# Supplementary Note: Stepwise substitution of a minibinder against a TetR-family regulatory protein

The target was a TetR-family regulatory protein from Bacillota, possibly a single domain of it.

Target sequence: MEDNIYFKILELFGNKGRHFTTEDLARELGTSKRTIYTHFSSKNEMIDKTIDFVFGEIMKYDNSILESNEYSFQEKLEMFFHNLPDTYNISAIIRHSDDLQKYYPESWRKLNVYLNSLWDGVIQLIESEKDKTKKVNTVILRLILTETLRKLLDYEFVAKNQISFDSGSKAMYDIVLYGIFKRNDSQKKE

Starting binder sequence: GFDYLVEKFAGEVAEILKHMPTFTDKKKKFLIKIFLNARTAYFSGFTDEEIDSIAEQILKKVN

Co-folded model of the target and the binder:
Amino acid sequence: MEDNIYFKILELFGNKGRHFTTEDLARELGTSKRTIYTHFSSKNEMIDKTIDFVFGEIMKYDNSILESNEYSFQEKLEMFFHNLPDTYNISAIIRHSDDLQKYYPESWRKLNVYLNSLWDGVIQLIESEKDKTKKVNTVILRLILTETLRKLLDYEFVAKNQISFDSGSKAMYDIVLYGIFKRNDSQKKE
Amino acid sequence: GFDYLVEKFAGEVAEILKHMPTFTDKKKKFLIKIFLNARTAYFSGFTDEEIDSIAEQILKKVN
Repeated sequence: MEDNIYFKILELFGNKGRHFTTEDLARELGTSKRTIYTHFSSKNEMIDKTIDFVFGEIMKYDNSILESNEYSFQEKLEMFFHNLPDTYNISAIIRHSDDLQKYYPESWRKLNVYLNSLWDGVIQLIESEKDKTKKVNTVILRLILTETLRKLLDYEFVAKNQISFDSGSKAMYDIVLYGIFKRNDSQKKE
Repeated sequence: GFDYLVEKFAGEVAEILKHMPTFTDKKKKFLIKIFLNARTAYFSGFTDEEIDSIAEQILKKVN
């Protein structure tokens, strides 16, 4: 199945970075290298389409939330900002982000475009419901979200600061949600 | 039935639902169905009834 192949490419890239081979993929799928090449013209295309797959699934989840009539505005925001669990194997990309940037520069560019467009749904939601939030500059919000995630993909940054993509993104989401939601100062929690 | 898939995804669903403490069971189940349908590698060949059944089983396991 085409979707299953992308999970395998992510696993191989996470383990081997630029050194993964089509032979490795064929072995993992129990098929031939020739069969793999009926689906992909190159390793570059394999990586490129794998990035499309990962962000396609994230965006499908996000769009389903946006289109739903089951959730309030606040609930949709919470669902948006808790959407990036490691279940999409983003950590595999991060482990070899240097290889991705150096050896797959078009795929790296595509990834960075996705990191910015990832927030289109939540930005649209906030702009359509301005009276339900604090005054939010959505240009600055998008900048914070996009550039923080991009920096969390930088191996040198995360290693130096002893932070993971998961822990860093969760910390950013907490800060952003606190800044977006109107707060009731009379809450009795101490 | 679907025990393997329920076991595979119950933990991830529980982690997401931690952030939605006020959700009713109806809202939880709807979220689970969105979650499952977004996982096209596992669920693109499943019927709506099968998704509903798996979602119900996950809901019972995480409650």

Binding was never measured for any of these designs; the structures and the outcomes described here were all computed by a structure prediction model.

## 1. Round 1: Arg39Trp

Introduced into the binder, Arg39Trp gave a predicted affinity that was severely compromised, so the starting design remained the incumbent. Residue 39 lies in the loop after the binder's second helix. There, the original arginine hydrogen-bonded to and packed against the target's Tyr88, a loop residue. The model could not place the tryptophan variant reliably, so no replacement contacts can be described. A likely reason is the loss of arginine's positive charge, which a bulky, neutral indole does not supply.

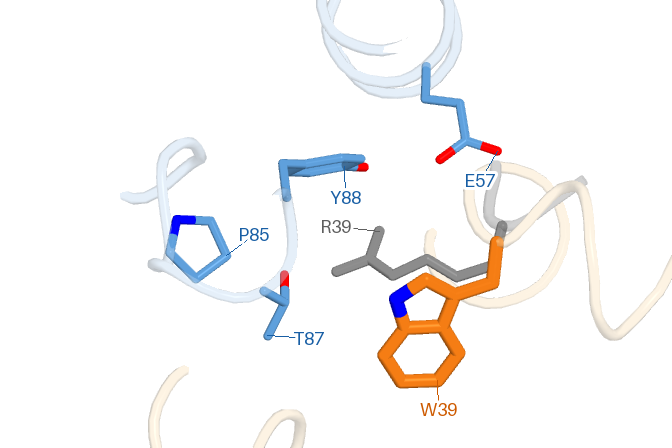
Close-up of Arg39Trp laid onto the earlier design's pose, with the old side chain in gray, the new one in orange and target residues Glu57, Pro85, Thr87 and Tyr88 in blue. Only one of the repeated predictions is pictured each time, with dashes for its possible hydrogen bonds; only those that persist from model to model count as bonds in the text.

## 2. Round 2: Phe23Tyr + Ala38Arg

Probably, Phe23Tyr + Ala38Arg left the binder binding the target far less tightly, according to the model, and the incumbent stood. Phe23, in the loop between the binder's helices, had packed against Tyr71, Glu75 and Met79 of the target. Ala38, at the end of the second helix, had rested on the target's Tyr61. Neither new side chain was positioned with confidence. Arginine is much larger than alanine and charged, which may not have suited the space beside Tyr61, but this round could not separate the two substitutions.

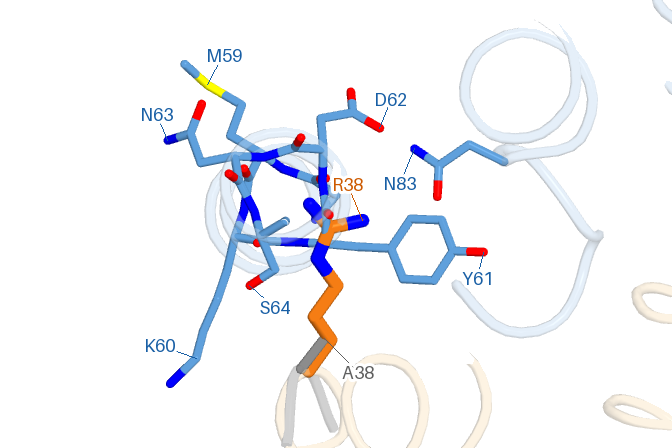
Close-up of Ala38Arg laid onto the earlier design's pose, near target residues Lys60, Tyr61, Ser64 and Asn83.

## 3. Round 3: Leu31Gln

The Leu31Gln variant of this binder was predicted to be a much weaker binder than the incumbent, which was retained. Leu31 sits on the second helix. Its side chain had packed against the target's Met79, while its backbone hydrogen-bonded to Tyr71. With glutamine, the predicted pose was too uncertain to show what became of either contact. Glutamine's polar amide is probably a poor partner for the apolar methionine that leucine had covered.

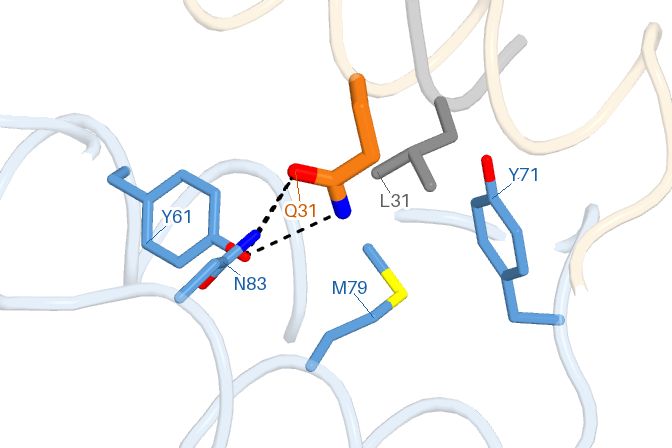
Close-up of Leu31Gln with target residues Tyr61, Tyr71, Met79 and Asn83.

## 4. Round 4: Asn37Tyr + Ala38Pro + Ala41Leu

The binder bearing Asn37Tyr + Ala38Pro + Ala41Leu was predicted to underperform the incumbent by a wide margin, and none of the three was carried forward. Asn37, on the second helix, had made only slight contact with the target's Lys60. Ala38 had packed against Tyr61, and Ala41, in the following loop, against Asp3 and Phe7. No dependable pose was obtained for the new residues. Proline tends to disrupt helices and may have disturbed this one, though the shared result cannot be assigned to any single change.

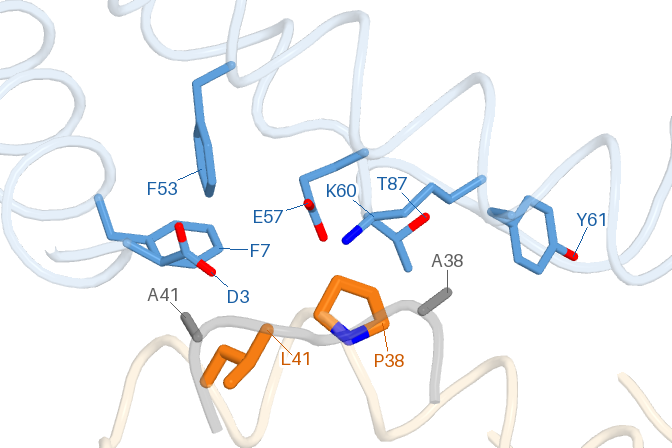
Close-up of Ala38Pro and Ala41Leu, with target residues Asp3, Phe7, Glu57 and Tyr61 among those drawn.

## 5. Round 5: Ala41His

It was the Ala41His variant whose binding to the target was assessed in this round, and that binding was predicted to be on par with that of the incumbent, which was therefore kept. In the loop after the second helix, Ala41 had packed against the target's Asp3 and Phe7. Histidine held both contacts, added packing against Phe53, and hydrogen-bonded to Glu57 through its backbone as well as through a further hydrogen bond. The contacts do not explain why this larger network brought no predicted gain.

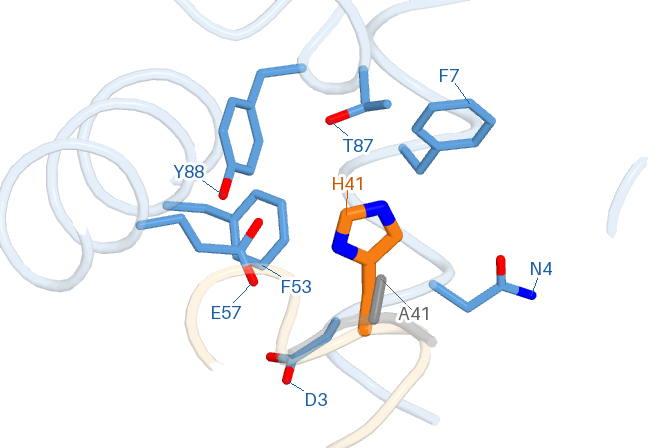
Close-up of Ala41His, with target residues Asp3, Phe7, Phe53 and Glu57 among those drawn.

## 6. Round 6: Leu31His

Curator note — with Leu31His in place, the binder plausibly bound the target much worse, by the model's reckoning, and the incumbent did not change. This round returned to the second-helix position whose leucine packed against Met79 and whose backbone hydrogen-bonded to Tyr71. As with glutamine at the same site, the histidine variant had no trustworthy pose. Histidine is aromatic but also polar, and it probably gave Met79 a less suitable apolar partner than leucine did.

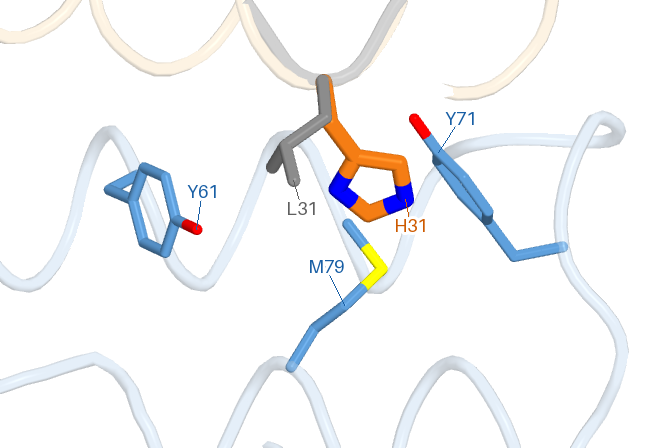
Close-up of Leu31His laid onto the earlier design's pose, with target residues Tyr61, Tyr71 and Met79.

## 7. Round 7: Ile16Lys + Phe30Asn

Introduced into the binder, Ile16Lys + Phe30Asn gave a predicted affinity that was improved, and the double variant became the incumbent. Ile16, on the first helix, had made only marginal contact with the target's Tyr61; Lys16 hydrogen-bonded to Asn83 instead. Phe30, on the second helix, had packed against Glu70 and Tyr71. Asn30 gave up the Glu70 packing but kept that against Tyr71 and added a hydrogen bond to it. Both new side chains can pair with polar groups, which may have helped, but their separate contributions are unknown.

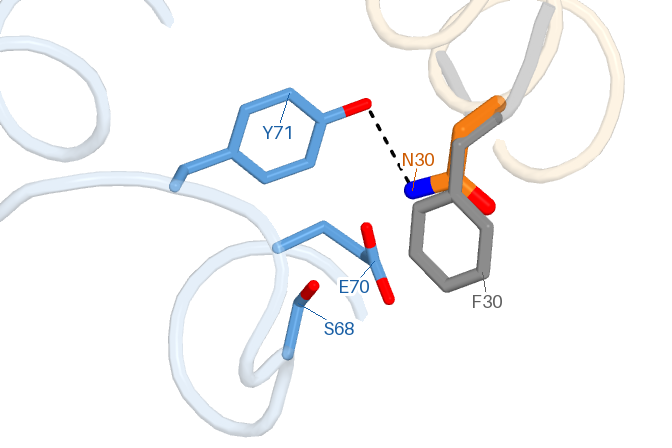
Close-up of Phe30Asn with target residues Ser68, Glu70 and Tyr71.

## 8. Round 8: Phe23Glu + Arg39Asn

Probably, Phe23Glu + Arg39Asn left the binder binding the target far less tightly, as modelled, so the round 7 design stayed the incumbent. Phe23 still packed against the target's Tyr71, Glu75 and Met79. Arg39 now formed a salt bridge with Glu57, where in the starting design it had engaged Tyr88. The variant's own contacts could not be read with any confidence. Glutamate at position 23 would bring a negative charge towards Glu75, a plausible source of repulsion, although the loss of Arg39 was tested at the same time.

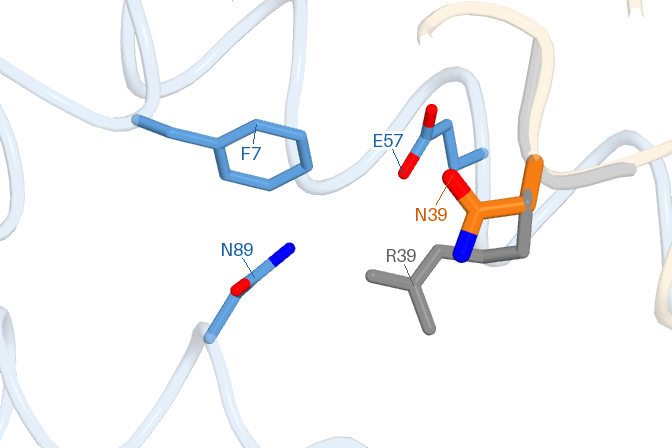
Close-up of Arg39Asn laid onto the earlier design's pose, with target residues Phe7, Glu57 and Asn89.

## 9. Round 9: Arg39Asn + Tyr42Arg

The Arg39Asn + Tyr42Arg variant of this binder was predicted to be a far weaker binder than the incumbent, and neither substitution was kept. Before the change, Arg39 was salt-bridged to the target's Glu57, and Tyr42, further along the same loop, packed against Phe7. The model gave no reliable placement for either replacement. Asparagine is neutral and cannot maintain a salt bridge, which may account for part of the loss. The share due to Tyr42Arg remains unresolved.

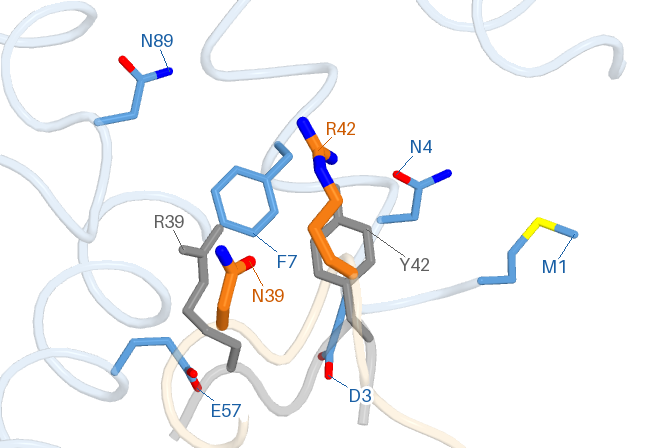
Close-up of Arg39Asn and Tyr42Arg, with target residues Asp3, Asn4, Phe7 and Glu57 among those drawn.

## 10. Round 10: His19Lys + Phe23Val + Thr40Lys

The binder bearing His19Lys + Phe23Val + Thr40Lys was predicted to fall far short of the incumbent, which remained in place. His19, at the end of the first helix, had packed against the target's His82, and Phe23 against Tyr71, Glu75 and Met79. Thr40, in the loop after the second helix, had packed against Lys60 and hydrogen-bonded to Glu57 through its backbone. None of the replacements could be located securely. Valine is smaller than phenylalanine and lacks its ring, so it probably covered less of the target, but three changes were made together.

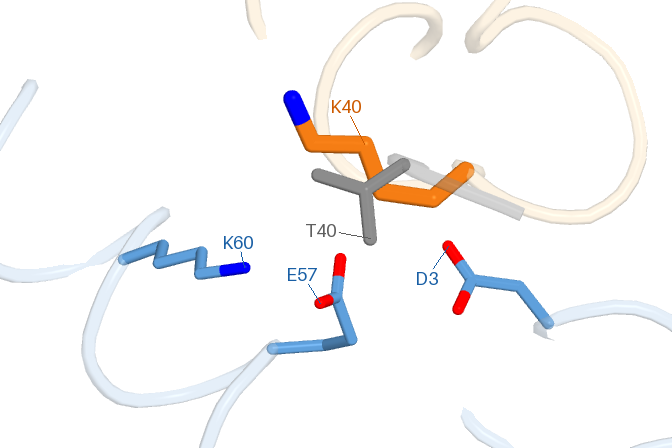
Close-up of Thr40Lys with target residues Asp3, Glu57 and Lys60.

## 11. Round 11: His19Tyr

It was the His19Tyr variant whose binding to the target was assessed in this round, and that binding was predicted to be stronger than that of the incumbent, so Tyr19 was carried forward. The position closes the first helix. Histidine had packed against the target's His82, and tyrosine did the same. Elsewhere, Tyr42 no longer packed firmly against Phe7. Tyrosine's larger aromatic surface may have strengthened the contact with His82, although the contacts themselves show no new partner.

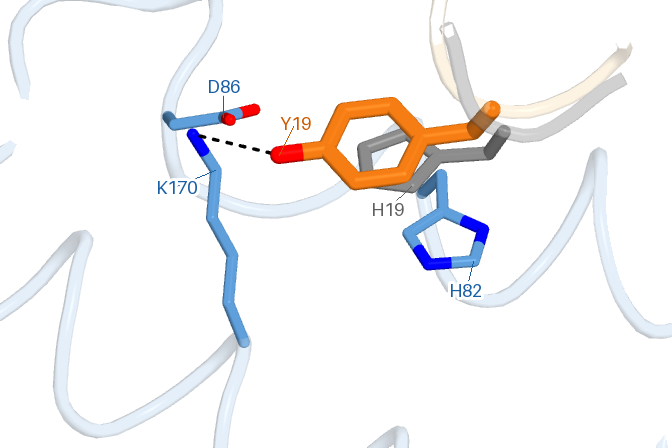
Close-up of His19Tyr with target residues His82, Asp86 and Lys170.

## 12. Round 12: Phe23Tyr

Curator note — with Phe23Tyr in place, the binder plausibly bound the target worse, on the model's prediction, and Phe23 was retained. This round tested tyrosine alone at the inter-helix loop position. It still packed against the target's Tyr71, Glu75 and Met79, and it gained a hydrogen bond to Glu78. Ile34 also came to pack against Ile65, and Tyr42 against Phe7. These contacts give no explanation for the decline. One possibility is that the added hydroxyl is unfavorable where phenylalanine had been wholly apolar.

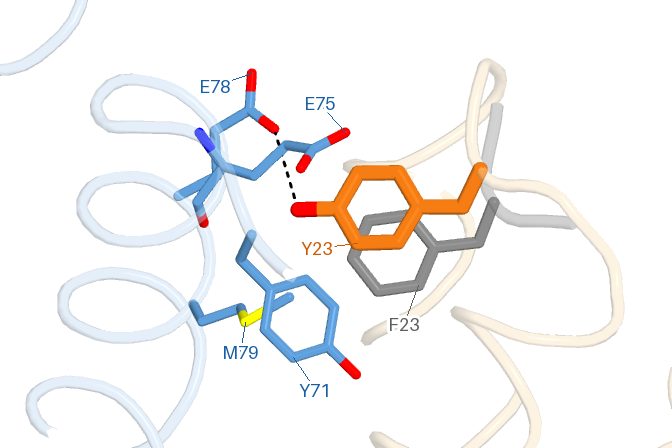
Close-up of Phe23Tyr with target residues Tyr71, Glu75, Glu78 and Met79.

## 13. Round 13: Tyr42Phe

Introduced into the binder, Tyr42Phe gave a predicted affinity that was conserved, and the incumbent was left as it was. Tyr42, in the loop after the second helix, had made only light contact with the target's Asn4 and Phe7. Phenylalanine packed properly against Phe7, and Lys16 on the first helix came to pack against Thr87. The tyrosine hydroxyl therefore seems dispensable here, which fits the mainly aromatic contact with Phe7.

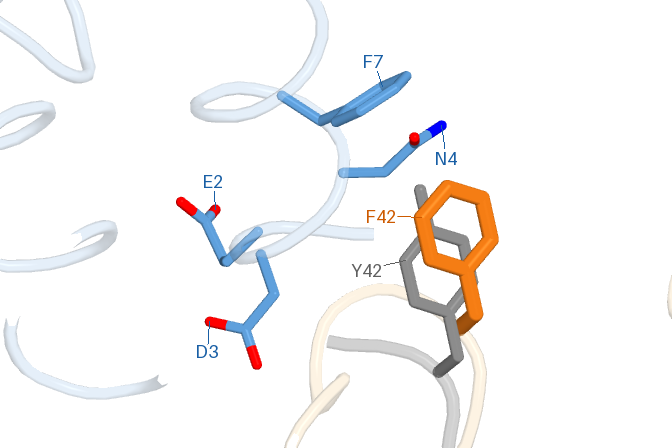
Close-up of Tyr42Phe with target residues Glu2, Asp3, Asn4 and Phe7.

## 14. Round 14: Lys8Arg + Leu31Trp + Tyr42Phe

Probably, Lys8Arg + Leu31Trp + Tyr42Phe left the binder binding the target more tightly, as predicted, and all three entered the new incumbent. Arg8, on the first helix, only grazed the target's Phe7 and Thr87, where lysine had made no lasting contact. Trp31 kept leucine's packing against Tyr61 and Met79 and its backbone hydrogen bond to Tyr71, and added a hydrogen bond to Tyr61. Phe42 packed against Phe7.

Elsewhere, Phe9 and Glu12 gained contacts with Thr87 and Asp86 respectively, while Lys16 lost its hydrogen bond to Asn83 and Arg39 its salt bridge with Glu57. Tryptophan's broad aromatic surface is a plausible contributor. Tyr42Phe had been neutral alone against the same incumbent, but the other two substitutions were not separated.

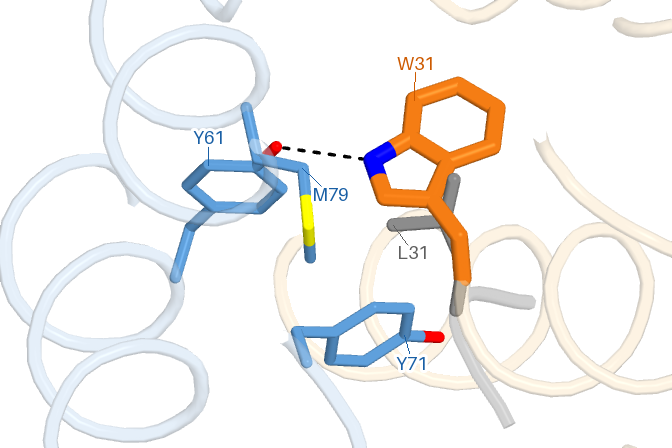
Close-up of Leu31Trp with target residues Tyr61, Tyr71 and Met79.

## 15. Round 15: Glu12Lys + Lys16Met + Arg39His

The Glu12Lys + Lys16Met + Arg39His variant of this binder was predicted to be weaker than the incumbent, which was kept. On the first helix, Glu12 had hydrogen-bonded to the backbone of the target's Asp86 and Thr87, despite sitting near Asp86's like charge. Lys12 merely brushed Thr87. Lys16 had hydrogen-bonded to the backbone of His82 and Leu84, whereas Met16 packed against Asn83. Residue 39 made only slight contacts before and after.

Tyr19 also lost its packing against Lys170, and Phe9 its packing against Thr87. Methionine's side chain cannot replace lysine's hydrogen bonds, which may explain part of the decline.

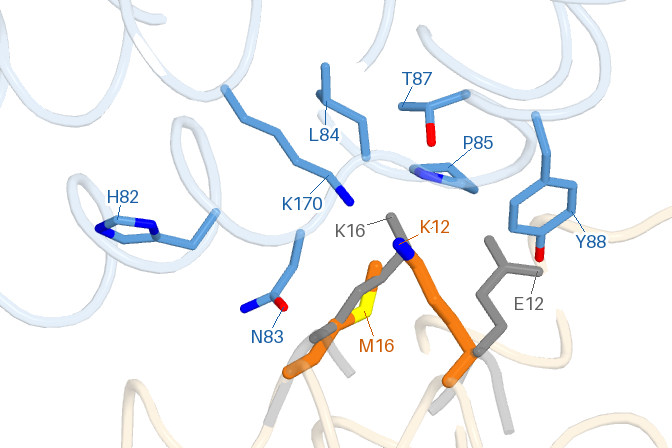
Close-up of Glu12Lys and Lys16Met, with target residues His82, Asn83, Leu84 and Thr87 among those drawn.

## 16. Round 16: Met20Tyr + Trp31Ile + Arg39Gly

The binder bearing Met20Tyr + Trp31Ile + Arg39Gly was predicted to underperform the incumbent heavily, and nothing was carried forward. Met20, in the inter-helix loop, had packed against the target's Met79. Trp31 had packed against Tyr61 and Met79 and hydrogen-bonded to Tyr61, with its backbone bonded to Tyr71. Arg39 had made only slight contacts. The variant yielded no pose firm enough to interpret. Isoleucine has neither tryptophan's aromatic surface nor its hydrogen-bonding group, a likely but unisolated handicap.

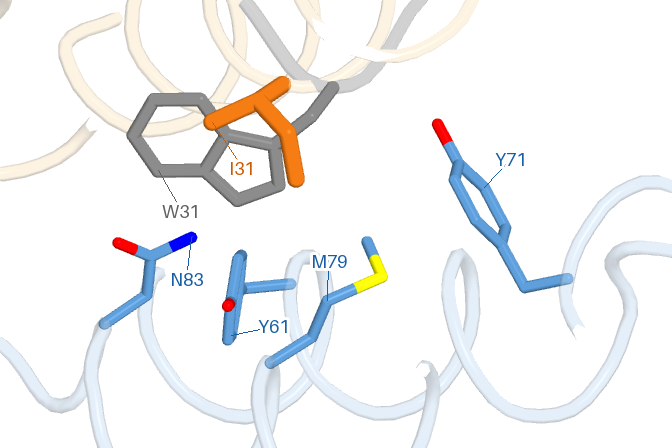
Close-up of Trp31Ile with target residues Tyr61, Tyr71, Met79 and Asn83.

## 17. Round 17: Phe9His + Glu12Thr + Glu15Tyr

It was the Phe9His + Glu12Thr + Glu15Tyr variant whose binding to the target was assessed in this round, and that binding was predicted to be weaker than that of the incumbent. All three positions lie on the first helix. Phe9 had packed against the target's Thr87, Glu12 had hydrogen-bonded to the backbone of Asp86 and Thr87, and Glu15 had formed a salt bridge with Lys170. None of the replacements kept a stable contact. Tyrosine lacks the negative charge needed to pair with Lys170, which may have contributed, though the three effects remain entangled.

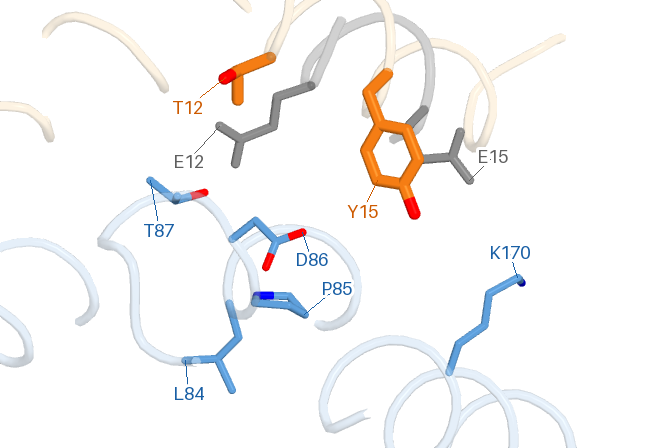
Close-up of Glu12Thr and Glu15Tyr with target residues Leu84, Pro85, Asp86, Thr87 and Lys170.

## Final design

The best design overall was the incumbent from round 14, carrying Lys8Arg, Ile16Lys, His19Tyr, Phe30Asn, Leu31Trp and Tyr42Phe. It was predicted to bind far better than the starting design.

Final binder sequence: GFDYLVERFAGEVAEKLKYMPTFTDKKKKNWIKIFLNARTAFFSGFTDEEIDSIAEQILKKVN

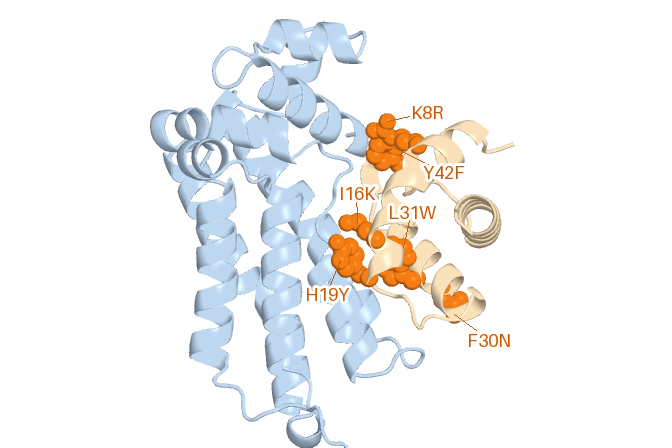
The whole final complex, with the target in pale blue, the binder in pale orange and the side chains that differ from the start shown as orange spheres.

## What this target wants from a binder

The predictions favor an apolar, aromatic center. Position 23 appears to need phenylalanine against Tyr71, Glu75 and Met79: tyrosine alone was worse, and glutamate and valine appeared only in combinations that failed. Position 31 favors a large apolar side chain facing Tyr61 and Met79. Glutamine and histidine each failed there alone, while tryptophan belonged to a successful combination. Tyrosine at position 19 suits His82, and either tyrosine or phenylalanine serves at position 42 beside Phe7.

Around this center, polar and charged side chains appear useful. Lys27, never varied, paired with Glu75. Lys16 and Asn30 arrived together in an improved design, so their individual value is unproven. Glu12 and Glu15 reached the Asp86–Thr87 backbone and Lys170, and the combinations that replaced them were weaker.

Arginine is the safest choice at position 39. Tryptophan alone was much worse, and every combination that removed the arginine also lost ground, yet its contacts shifted between designs and do not fully explain its value. At position 38, small alanine is favored beside Tyr61, since arginine and proline appeared only in failed combinations. Position 41 tolerated histidine without benefit.

The main things to avoid are polar replacements at position 31, any loss of the phenylalanine at position 23, and the assumption that more contacts mean tighter predicted binding.